# Mutating a minibinder against a Clostridium GNAT family acetyltransferase

The target is a GNAT family acetyltransferase from Clostridium.

Target sequence: MRNIEITNGCSEDAPSIAALIYETEEYPEHEWGPYPKEKIIKKLEQLVQVKGNRYSYDRTKVIKIDNKVVGVLLTLRGNEIRKLTYNTYFKFIDFDRSFKNVICNVRNILSYIFFKECNINEYYIANLAVDKEYREFGIGKTLLEEAEDLAKEKGYNKISLLAKDRGIVRYYKKFKYNLENMNHLKMVKFI

Starting binder sequence: MSERDLEDGAPSEDALEVLARALRVLEEEIRREFGDTEEGDRYVREAREFFRVQRELVARRLAAQ

Structure prediction before any mutation:
């Protein structure tokens, strides 16, 4: 059994972080632009490499095995998530001024204005991704425990996430998360 | 905190600024794509009207807070 160690993400990790984050979205073309997978991952990589957006590398923790990033945890403070998200959509526009990409990101901005992803008093798990070839190594549990420790260190007593499907809801219920909102599958835990 | 917090999206104070910036970007790209044509004119008018409605919805929600 290999030792699982968590480190801070760095800008060199951006290609791997982007690829893992890509797999967490059910509708990547809707969220990140109407492009093939490879181009979307490249755009995410650009965002990961720079600070000041919701995918920035300095908001991530990674797990490596044999120098390969096999797990990524991306967390955001509840009071920062809205501004970071708007900055992200506008940066997608800045990176690609094509009409279809602008329409995609303007639509996402409009939707986000009326959507409350988390409360300001919550520590938010934005993405938790594990390389599918490494899923039976307990990496997901390790990253979740790290997220809860980070939340406590930063002074939060409440951590939240949006589960993408009911299988993910059942997974987090094993860790004492409670389903708060059925429409977006929001889950919350007091820590 | 209630289950309705997520469904009752509460726009932040910066939402009006974000809407204005998004409309400017959209108008610029409509003109770049369609030029000063009748089709471009129609899309700009439709965008402006749509954003006017969204701006009013945001303003009403902020005032109710």
């Amino acid at each position: 059994m290999r030792n699982i160690e968590i480190t801070n993400g760095c800008s060199e990790d951006a290609p791997s972080i982007a690829a893992l984050i890509y797999e967490t979205e059910e509708y990547p073309e809707h969220e990140w632009g109407p492009y093939p997978k490879e181009k979307i991952i490249k755009k995410l990589e650009q965002l990961v490499q720079v600070k000041g957006n919701r995918y920035s590398y300095d908001r991530t923790k990674v797990i490596k095995i044999d120098n390969k990033v096999v797990g990524v945890l991306l967390t955001l403070r509840g009071n920062e998530i809205r501004k970071l998200t708007y900055n992200t959509y506008f940066k997608f526009i800045d990176f690609d001024r094509s009409f279809k990409n602008v329409i995609c990101n303007v639509r996402n901005i409009l939707s986000y204005i009326f959507f409350k992803e988390c409360n300001i008093n919550e520590y938010y798990i934005a993405n938790l991704a594990v390389d599918k070839e490494y899923r039976e190594f307990g990496i997901g549990k390790t990253l979740l425990e790290e997220a809860e420790d980070l939340a406590k260190e930063k002074g939060y007593n409440k951590i939240s996430l949006l589960a993408k499907d009911r299988g993910i809801v059942r997974y987090y219920k094993k860790f004492k998360y409670n389903l708060e909102n059925m429409n977006h599958l929001k889950m919350v835990k007091f820590i | 905190m209630s289950e309705r917090d997520l469904e009752d999206g509460a726009p932040s104070e910066d939402a009006l600024e974000v809407l204005a910036r998004a409309l400017r970007v959209l108008e610029e790209e409509i003109r770049r794509e369609f030029g000063d044509t009748e089709e471009g004119d129609r899309y700009v008018r439709e965008a402006r009207e749509f954003f006017r409605v969204q701006r009013e919805l945001v303003a009403r929600r902020l005032a109710a807070q």

All structures and outcomes here are computed predictions, untested by experiment.

## Round 1: M1->L, E3->G and E7->G

Under M1->L, E3->G and E7->G, the predicted affinity of the binder hardly moves. All three mutations lie in its N-terminal loop. Positions 1 and 7 have no lasting contact before or after, and glycine at position 3 gives up only a glancing approach to target E180 and N181. Although the binder shifts on the target, these side chains appear to contribute little. The starting design remains the template, the best design so far, on which the next round builds.

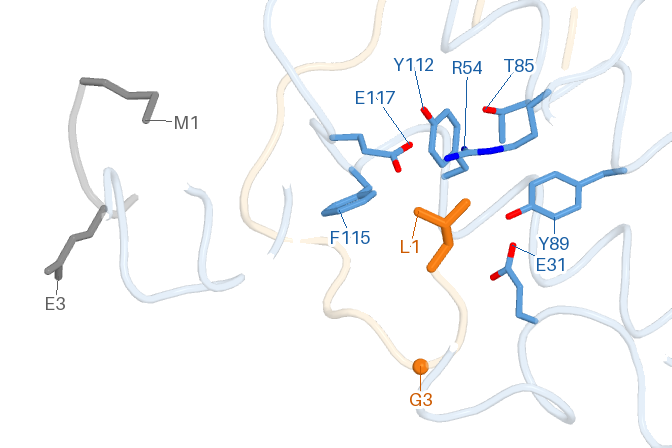
Binder mutations M1->L and E3->G, with the old binder laid onto the new pose, old side chains in gray, new ones in orange, and target residues including Y89, Y112 and F115 in blue. Only one of the repeated predictions is pictured each time, with dashes for its possible hydrogen bonds; the text follows the consensus of the predictions, so the two can differ.

## Round 2: S2->T, E29->D and F50->M

Swapping in S2->T, E29->D and F50->M is predicted to leave a far weaker binder. In the template, loop residue S2 makes no steady contact. E29, in helix 1, forms a salt bridge with target R97 and lies against target F99 and V102, while F50, in helix 2, rests on target L110.

The variant cannot be placed reliably on the target, so its contacts are unknown. The shorter aspartate may bring charge too near a hydrophobic patch, or flexible methionine may replace the ring poorly. The template is kept.

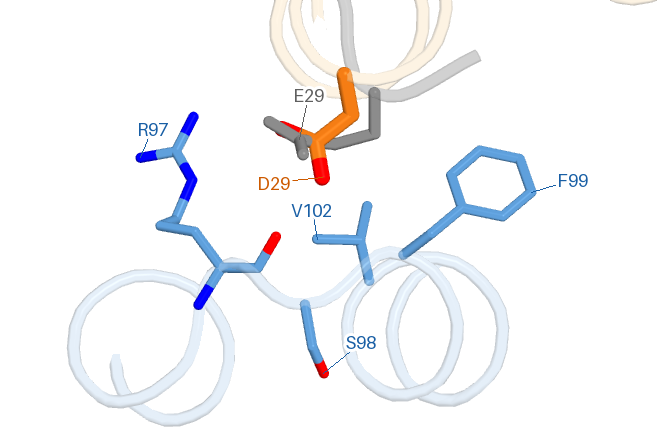
Binder mutation E29->D with target R97, S98, F99 and V102.

## Round 3: A15->L, A22->V and E28->F

In the variant with A15->L, A22->V and E28->F, predicted recognition of the target is far poorer than in the template. All three sit in helix 1. Beforehand, A15 grazes target I113, A22 lies just within reach of target F90, V106 and I109, and E28 pairs with the charge of target R97.

No dependable bound arrangement emerges afterward. Enlarging two alanines that face the target could hold the helix away from it, though that effect cannot be separated from removing the acid. None of the mutations is retained.

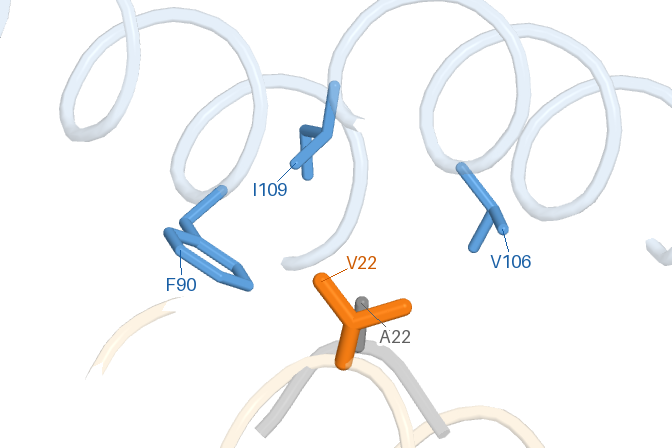
Binder mutation A22->V with target F90, V106 and I109.

## Round 4: D5->Q

D5->Q makes computed binding essentially no different. The loop aspartate only brushes target K116, and neutral glutamine finds no regular partner. The binder shifts, and its F51 loses contact with target V106, without evident cost. The charge at position 5 seems dispensable, and the template stays as it is.

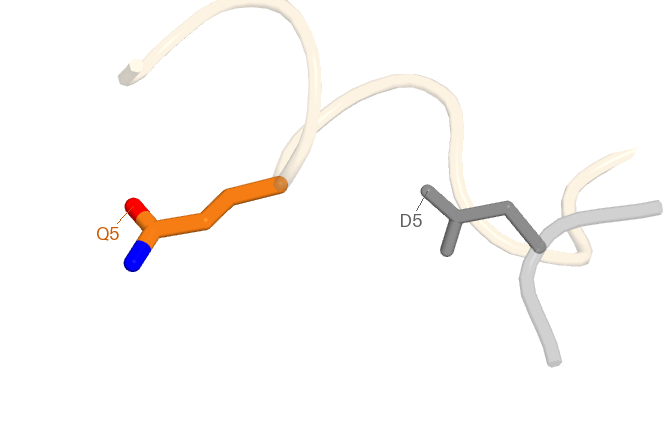
Binder mutation D5->Q, with the old binder laid onto the new pose and no target residue near enough to draw.

## Round 5: L57->R

The binder bearing L57->R is predicted to stick to the target better than the template. Both side chains lie against target F114 from helix 2, so a change of partner does not explain the gain. Arginine can lay its aliphatic stem on an aromatic ring while its charged tip interacts with the ring face or with water, which may suit this site better than leucine. R57 enters the template.

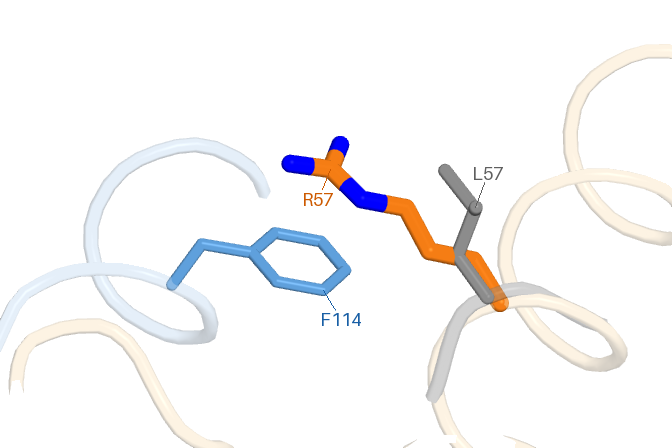
Binder mutation L57->R with target F114.

## Round 6: A22->G

Under A22->G, predicted affinity falls sharply. In the current template, the methyl group of this helix 1 alanine nestles against target F90 and I109, whereas glycine only skims target F90 and V106. Because the mutation comes alone, the loss belongs to position 22. Removing the methyl probably leaves a gap in the hydrophobic interface, and glycine may also loosen the helix. A22 stays.

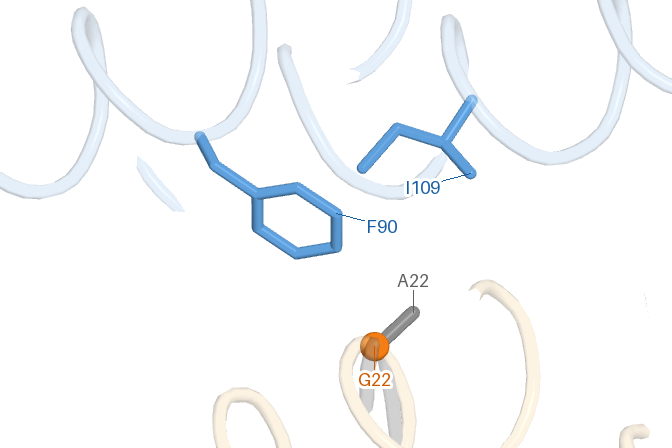
Binder mutation A22->G with target F90 and I109.

## Round 7: A22->L, L26->I, R32->K and R57->I

Introducing A22->L, L26->I, R32->K and R57->I is expected to leave a much weaker binder. In helix 1, L22 reaches target V106 and L110 as well as F90 and I109. Position 26 trades a faint contact with target I103 for packing against V106, and K32 only grazes target R97, whose like charge lies close to the original arginine. In helix 2, I57 still meets target F114.

However, the binder shifts, and its E33 and F34 both leave target F99. Leucine may act as a wedge, gaining local contacts at the expense of distant ones, and losing the favorable R57 may add to the cost. The template is unchanged.

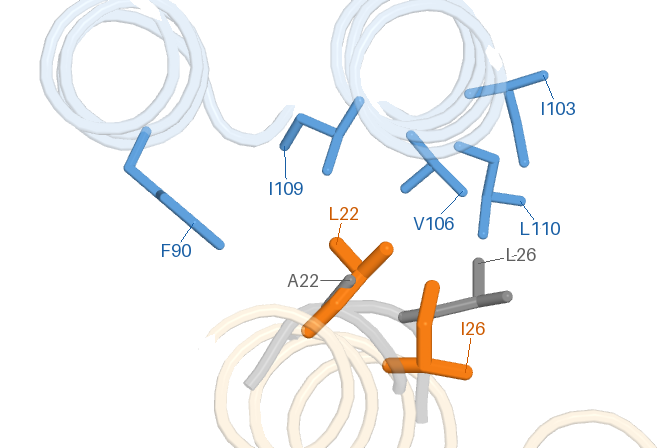
Binder mutations A22->L and L26->I with target F90, I103, V106, I109 and L110.

## Round 8: A10->L, E28->Q and E29->I

In the variant with A10->L, E28->Q and E29->I, modelled recognition of the target improves over the template. Loop position 10 loses its slight contact with target I113. Both helix 1 salt bridges to target R97 disappear: Q28 merely brushes that residue, while I29 keeps the packing against target F99 and V102. Elsewhere, binder D8 gains a salt bridge with target K116, and binder R32 no longer sits close to the like charge of R97.

The bridges to R97 are thus not essential. A nonpolar residue at position 29 plausibly suits its hydrophobic neighbors, although no single mutation can be credited. All three are carried forward.

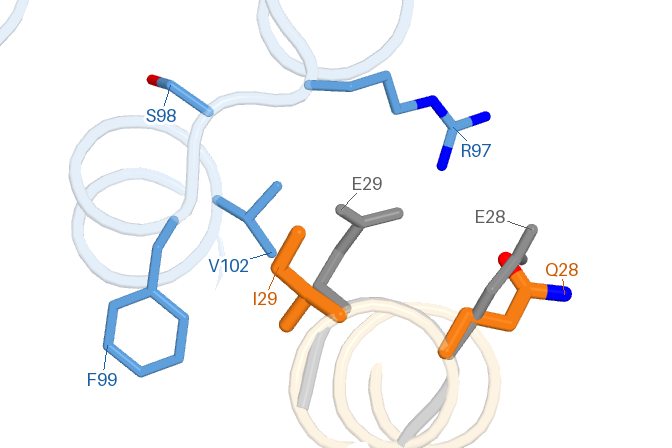
Binder mutations E29->I and E28->Q with target R97, S98, F99 and V102.

## Round 9: S12->T, V25->I, Q28->E and I29->A

Together, S12->T, V25->I, Q28->E and I29->A make predicted binding stronger. In the loop, T12 comes lightly against target R82, where serine has no steady partner. In helix 1, I25 keeps valine's contact with target I93 and extends to F90. The restored E28, like glutamine, only grazes target R97, and A29 still meets target F99 and V102 despite its size. Binder D8 loses its bridge to target K116.

The helix may fit more snugly with its bulk redistributed, but this round does not isolate a cause. All four mutations pass into the template.

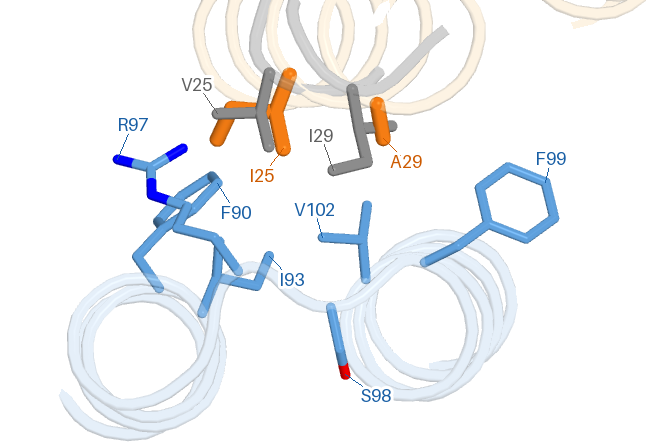
Binder mutations V25->I and I29->A with target F90, I93, R97, F99 and V102.

## Round 10: S2->L

The binder bearing S2->L is predicted to hold the target about as well as the template. Neither residue engages the target from this end of the loop, so the added hydrophobic surface apparently has nothing to cover. Binder A15 loses its packing against target I113 without a clear penalty. The template keeps S2.

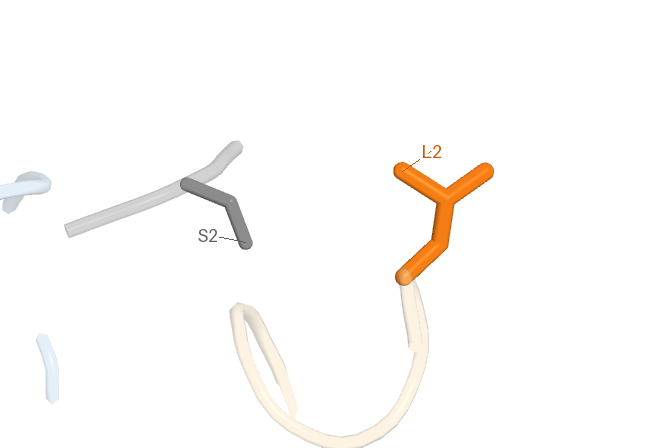
Binder mutation S2->L, with the old binder overlaid on the new pose and no target residue close enough to show.

## Round 11: L6->F

Under L6->F, computed affinity stays about level. The loop leucine lightly touches target K116 and N119, while phenylalanine settles against target F114. The contact between binder A15 and target I113 is again lost. The new ring may add little because a flexible loop is costly to pin down, or because helix 2 already covers F114. The mutation is not adopted.

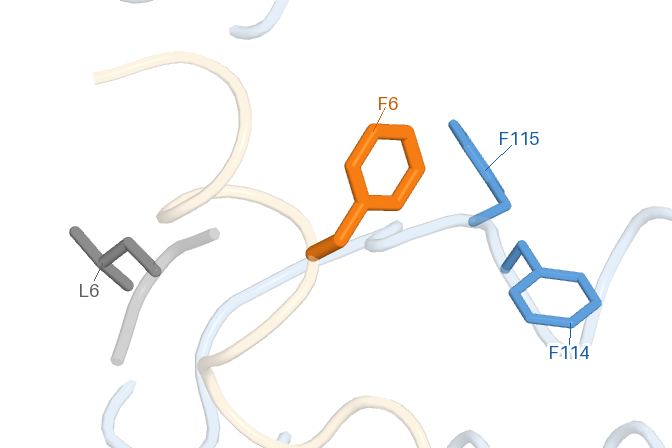
Binder mutation L6->F with target F114 and F115, the old binder laid onto the new pose.

## Round 12: M1->L

Swapping in M1->L is expected to leave a roughly equally good binder. Neither methionine nor leucine makes a persistent contact from the tip of the loop. As round 1 suggests, this position seems to lie outside the interface, and M1 remains.

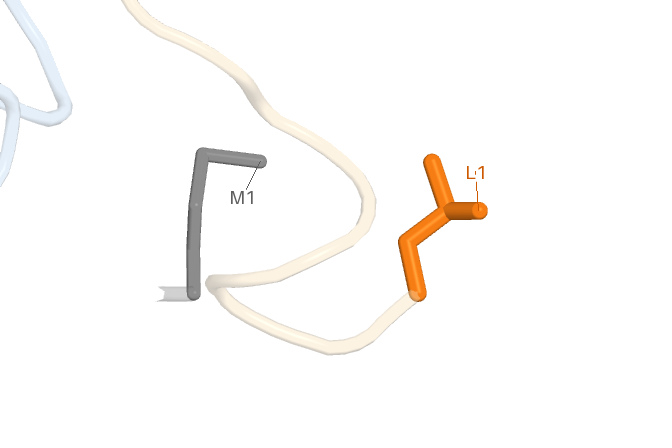
Binder mutation M1->L, with the old binder superimposed on the new pose and no target residue within drawing range.

## Round 13: I25->V

In the I25->V variant, predicted recognition is about equal to that of the template. The shorter side chain keeps target I93 but no longer reaches F90. Meanwhile, binder A22 picks up contact with target F90, and binder E28 regains its salt bridge with target R97, which may compensate. This reversal suggests that the gain in round 9 does not depend on isoleucine. With no advantage either way, the template retains I25.

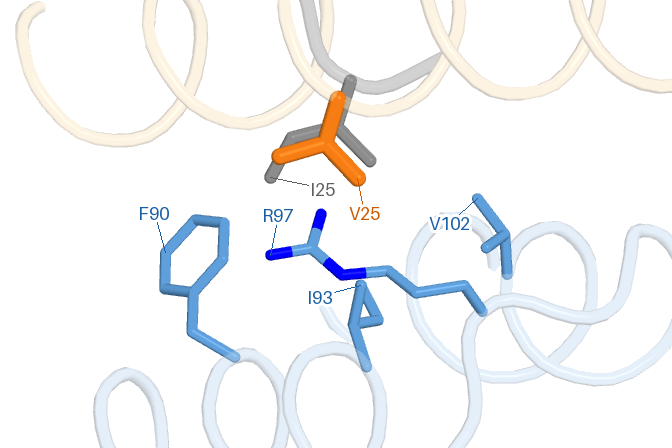
Binder mutation I25->V with target F90, I93, R97 and V102.

## Round 14: L6->W, E33->Y, F51->L and R57->M

L6->W, E33->Y, F51->L and R57->M together make modelled binding far weaker. In the loop, W6 rests on target K116, which leucine only brushes, and in helix 1, Y33 preserves the contact with target F99. The visible losses are in helix 2, where position 51 lets go of target V106 and L110, and position 57 of target F114. Those losses are the likeliest cause, since leucine lacks the reach of phenylalanine and methionine lacks the flat, charged tip of arginine. The set is discarded.

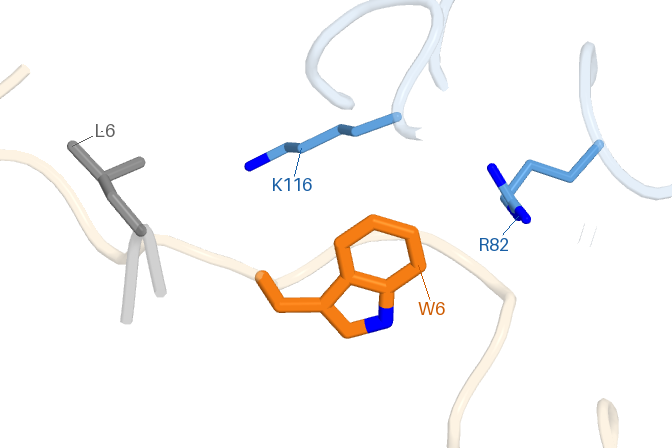
Binder mutation L6->W with target R82 and K116.

## Round 15: L19->V, L26->K, E33->D and F51->H

The binder bearing L19->V, L26->K, E33->D and F51->H is predicted to stick far worse than the template. In helix 1, position 19 moves from target I113 to L110. K26 presses against target I103 and V106, where leucine only skims V102 and I103, and the shorter D33 scarcely reaches target F99. In helix 2, H51 keeps just a trace of the packing against target V106 and L110.

Binder E7 gains a backbone hydrogen bond to target K116, and binder I30 meets target F99, but these do not rescue the variant. A charged lysine and a polar histidine are probably costly against so nonpolar a surface, though neither is tested alone. The template stands.

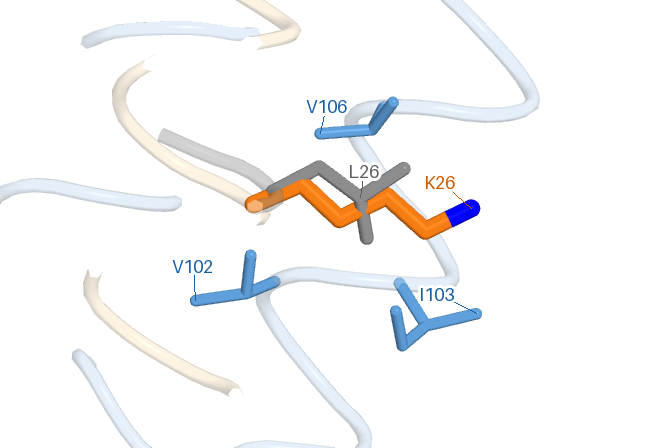
Binder mutation L26->K with target V102, I103 and V106.

## Round 16: E33->N

Under E33->N, predicted affinity is largely unmoved. Near the end of helix 1, asparagine lies against target F99 just as glutamate does. The contact therefore seems not to need a negative charge. E33 stays in the template.

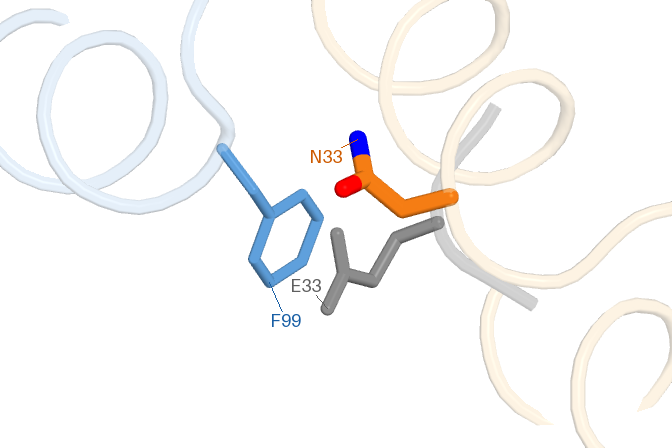
Binder mutation E33->N with target F99.

## Round 17: F34->I

Swapping in F34->I leaves a binder predicted to be about as good as the template. Phenylalanine at this helix 1 position touches target F99, and isoleucine has no stable contact. The loss may be tolerated because binder A29 and E33 also border that ring. The mutation is not carried forward.

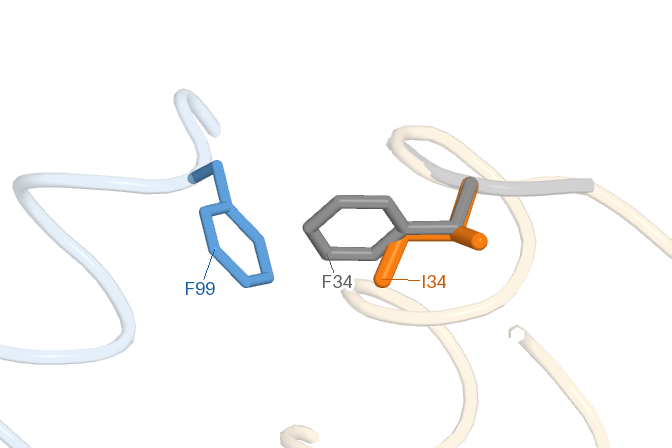
Binder mutation F34->I with target F99.

## The final design: A10->L, S12->T, V25->I, E29->A and L57->R

The best design overall is the template from round 9, which is predicted to bind far better than the starting design and has a confidently modelled interface.

Final binder sequence: MSERDLEDGLPTEDALEVLARALRILEEAIRREFGDTEEGDRYVREAREFFRVQRERVARRLAAQ

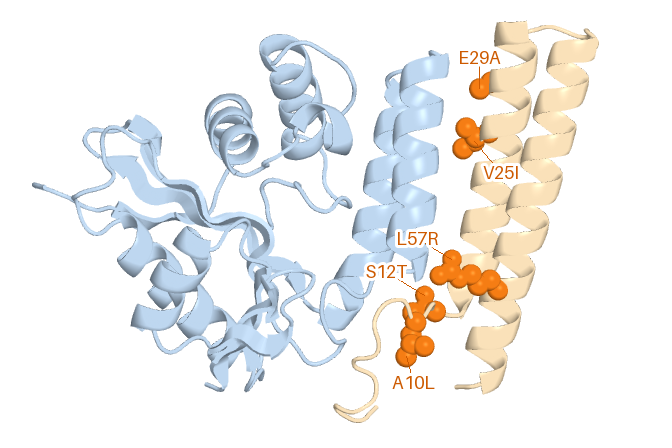
The whole final complex, with the target in pale blue, the binder in pale orange and side chains that differ from the start as orange spheres.

## What this target wants from a binder

The predictions favor close, mostly hydrophobic packing from both binder helices. Along helix 1, A15 and L19 meet target I113, V18 meets Y86 and F90, R21 meets F90, A22 meets I109, and I25 meets F90 and I93. Alanine is preferred at binder position 22: glycine alone is very damaging, and valine and leucine appear only in much poorer variants. Position 25 accepts valine or isoleucine. Position 29, facing target F99 and V102, carries isoleucine or alanine in improved variants and needs no salt bridge.

In helix 2, the favored design sets F50 and F51 against target L110, with F51 also reaching V106, and gathers R57, V58 and R61 around target F114. Arginine at position 57 is the one improvement traced to a single mutation.

Binder D8 and G9 form hydrogen bonds to the target backbone at K116 and F114, but the loop before them appears tolerant, as do positions 33 and 34. The predictions argue against changing the size of residue 22 and, less certainly because the mutations come in groups, against replacing F51 or R57, placing aspartate at position 29, or pointing a charge from position 26 into the target's hydrophobic face.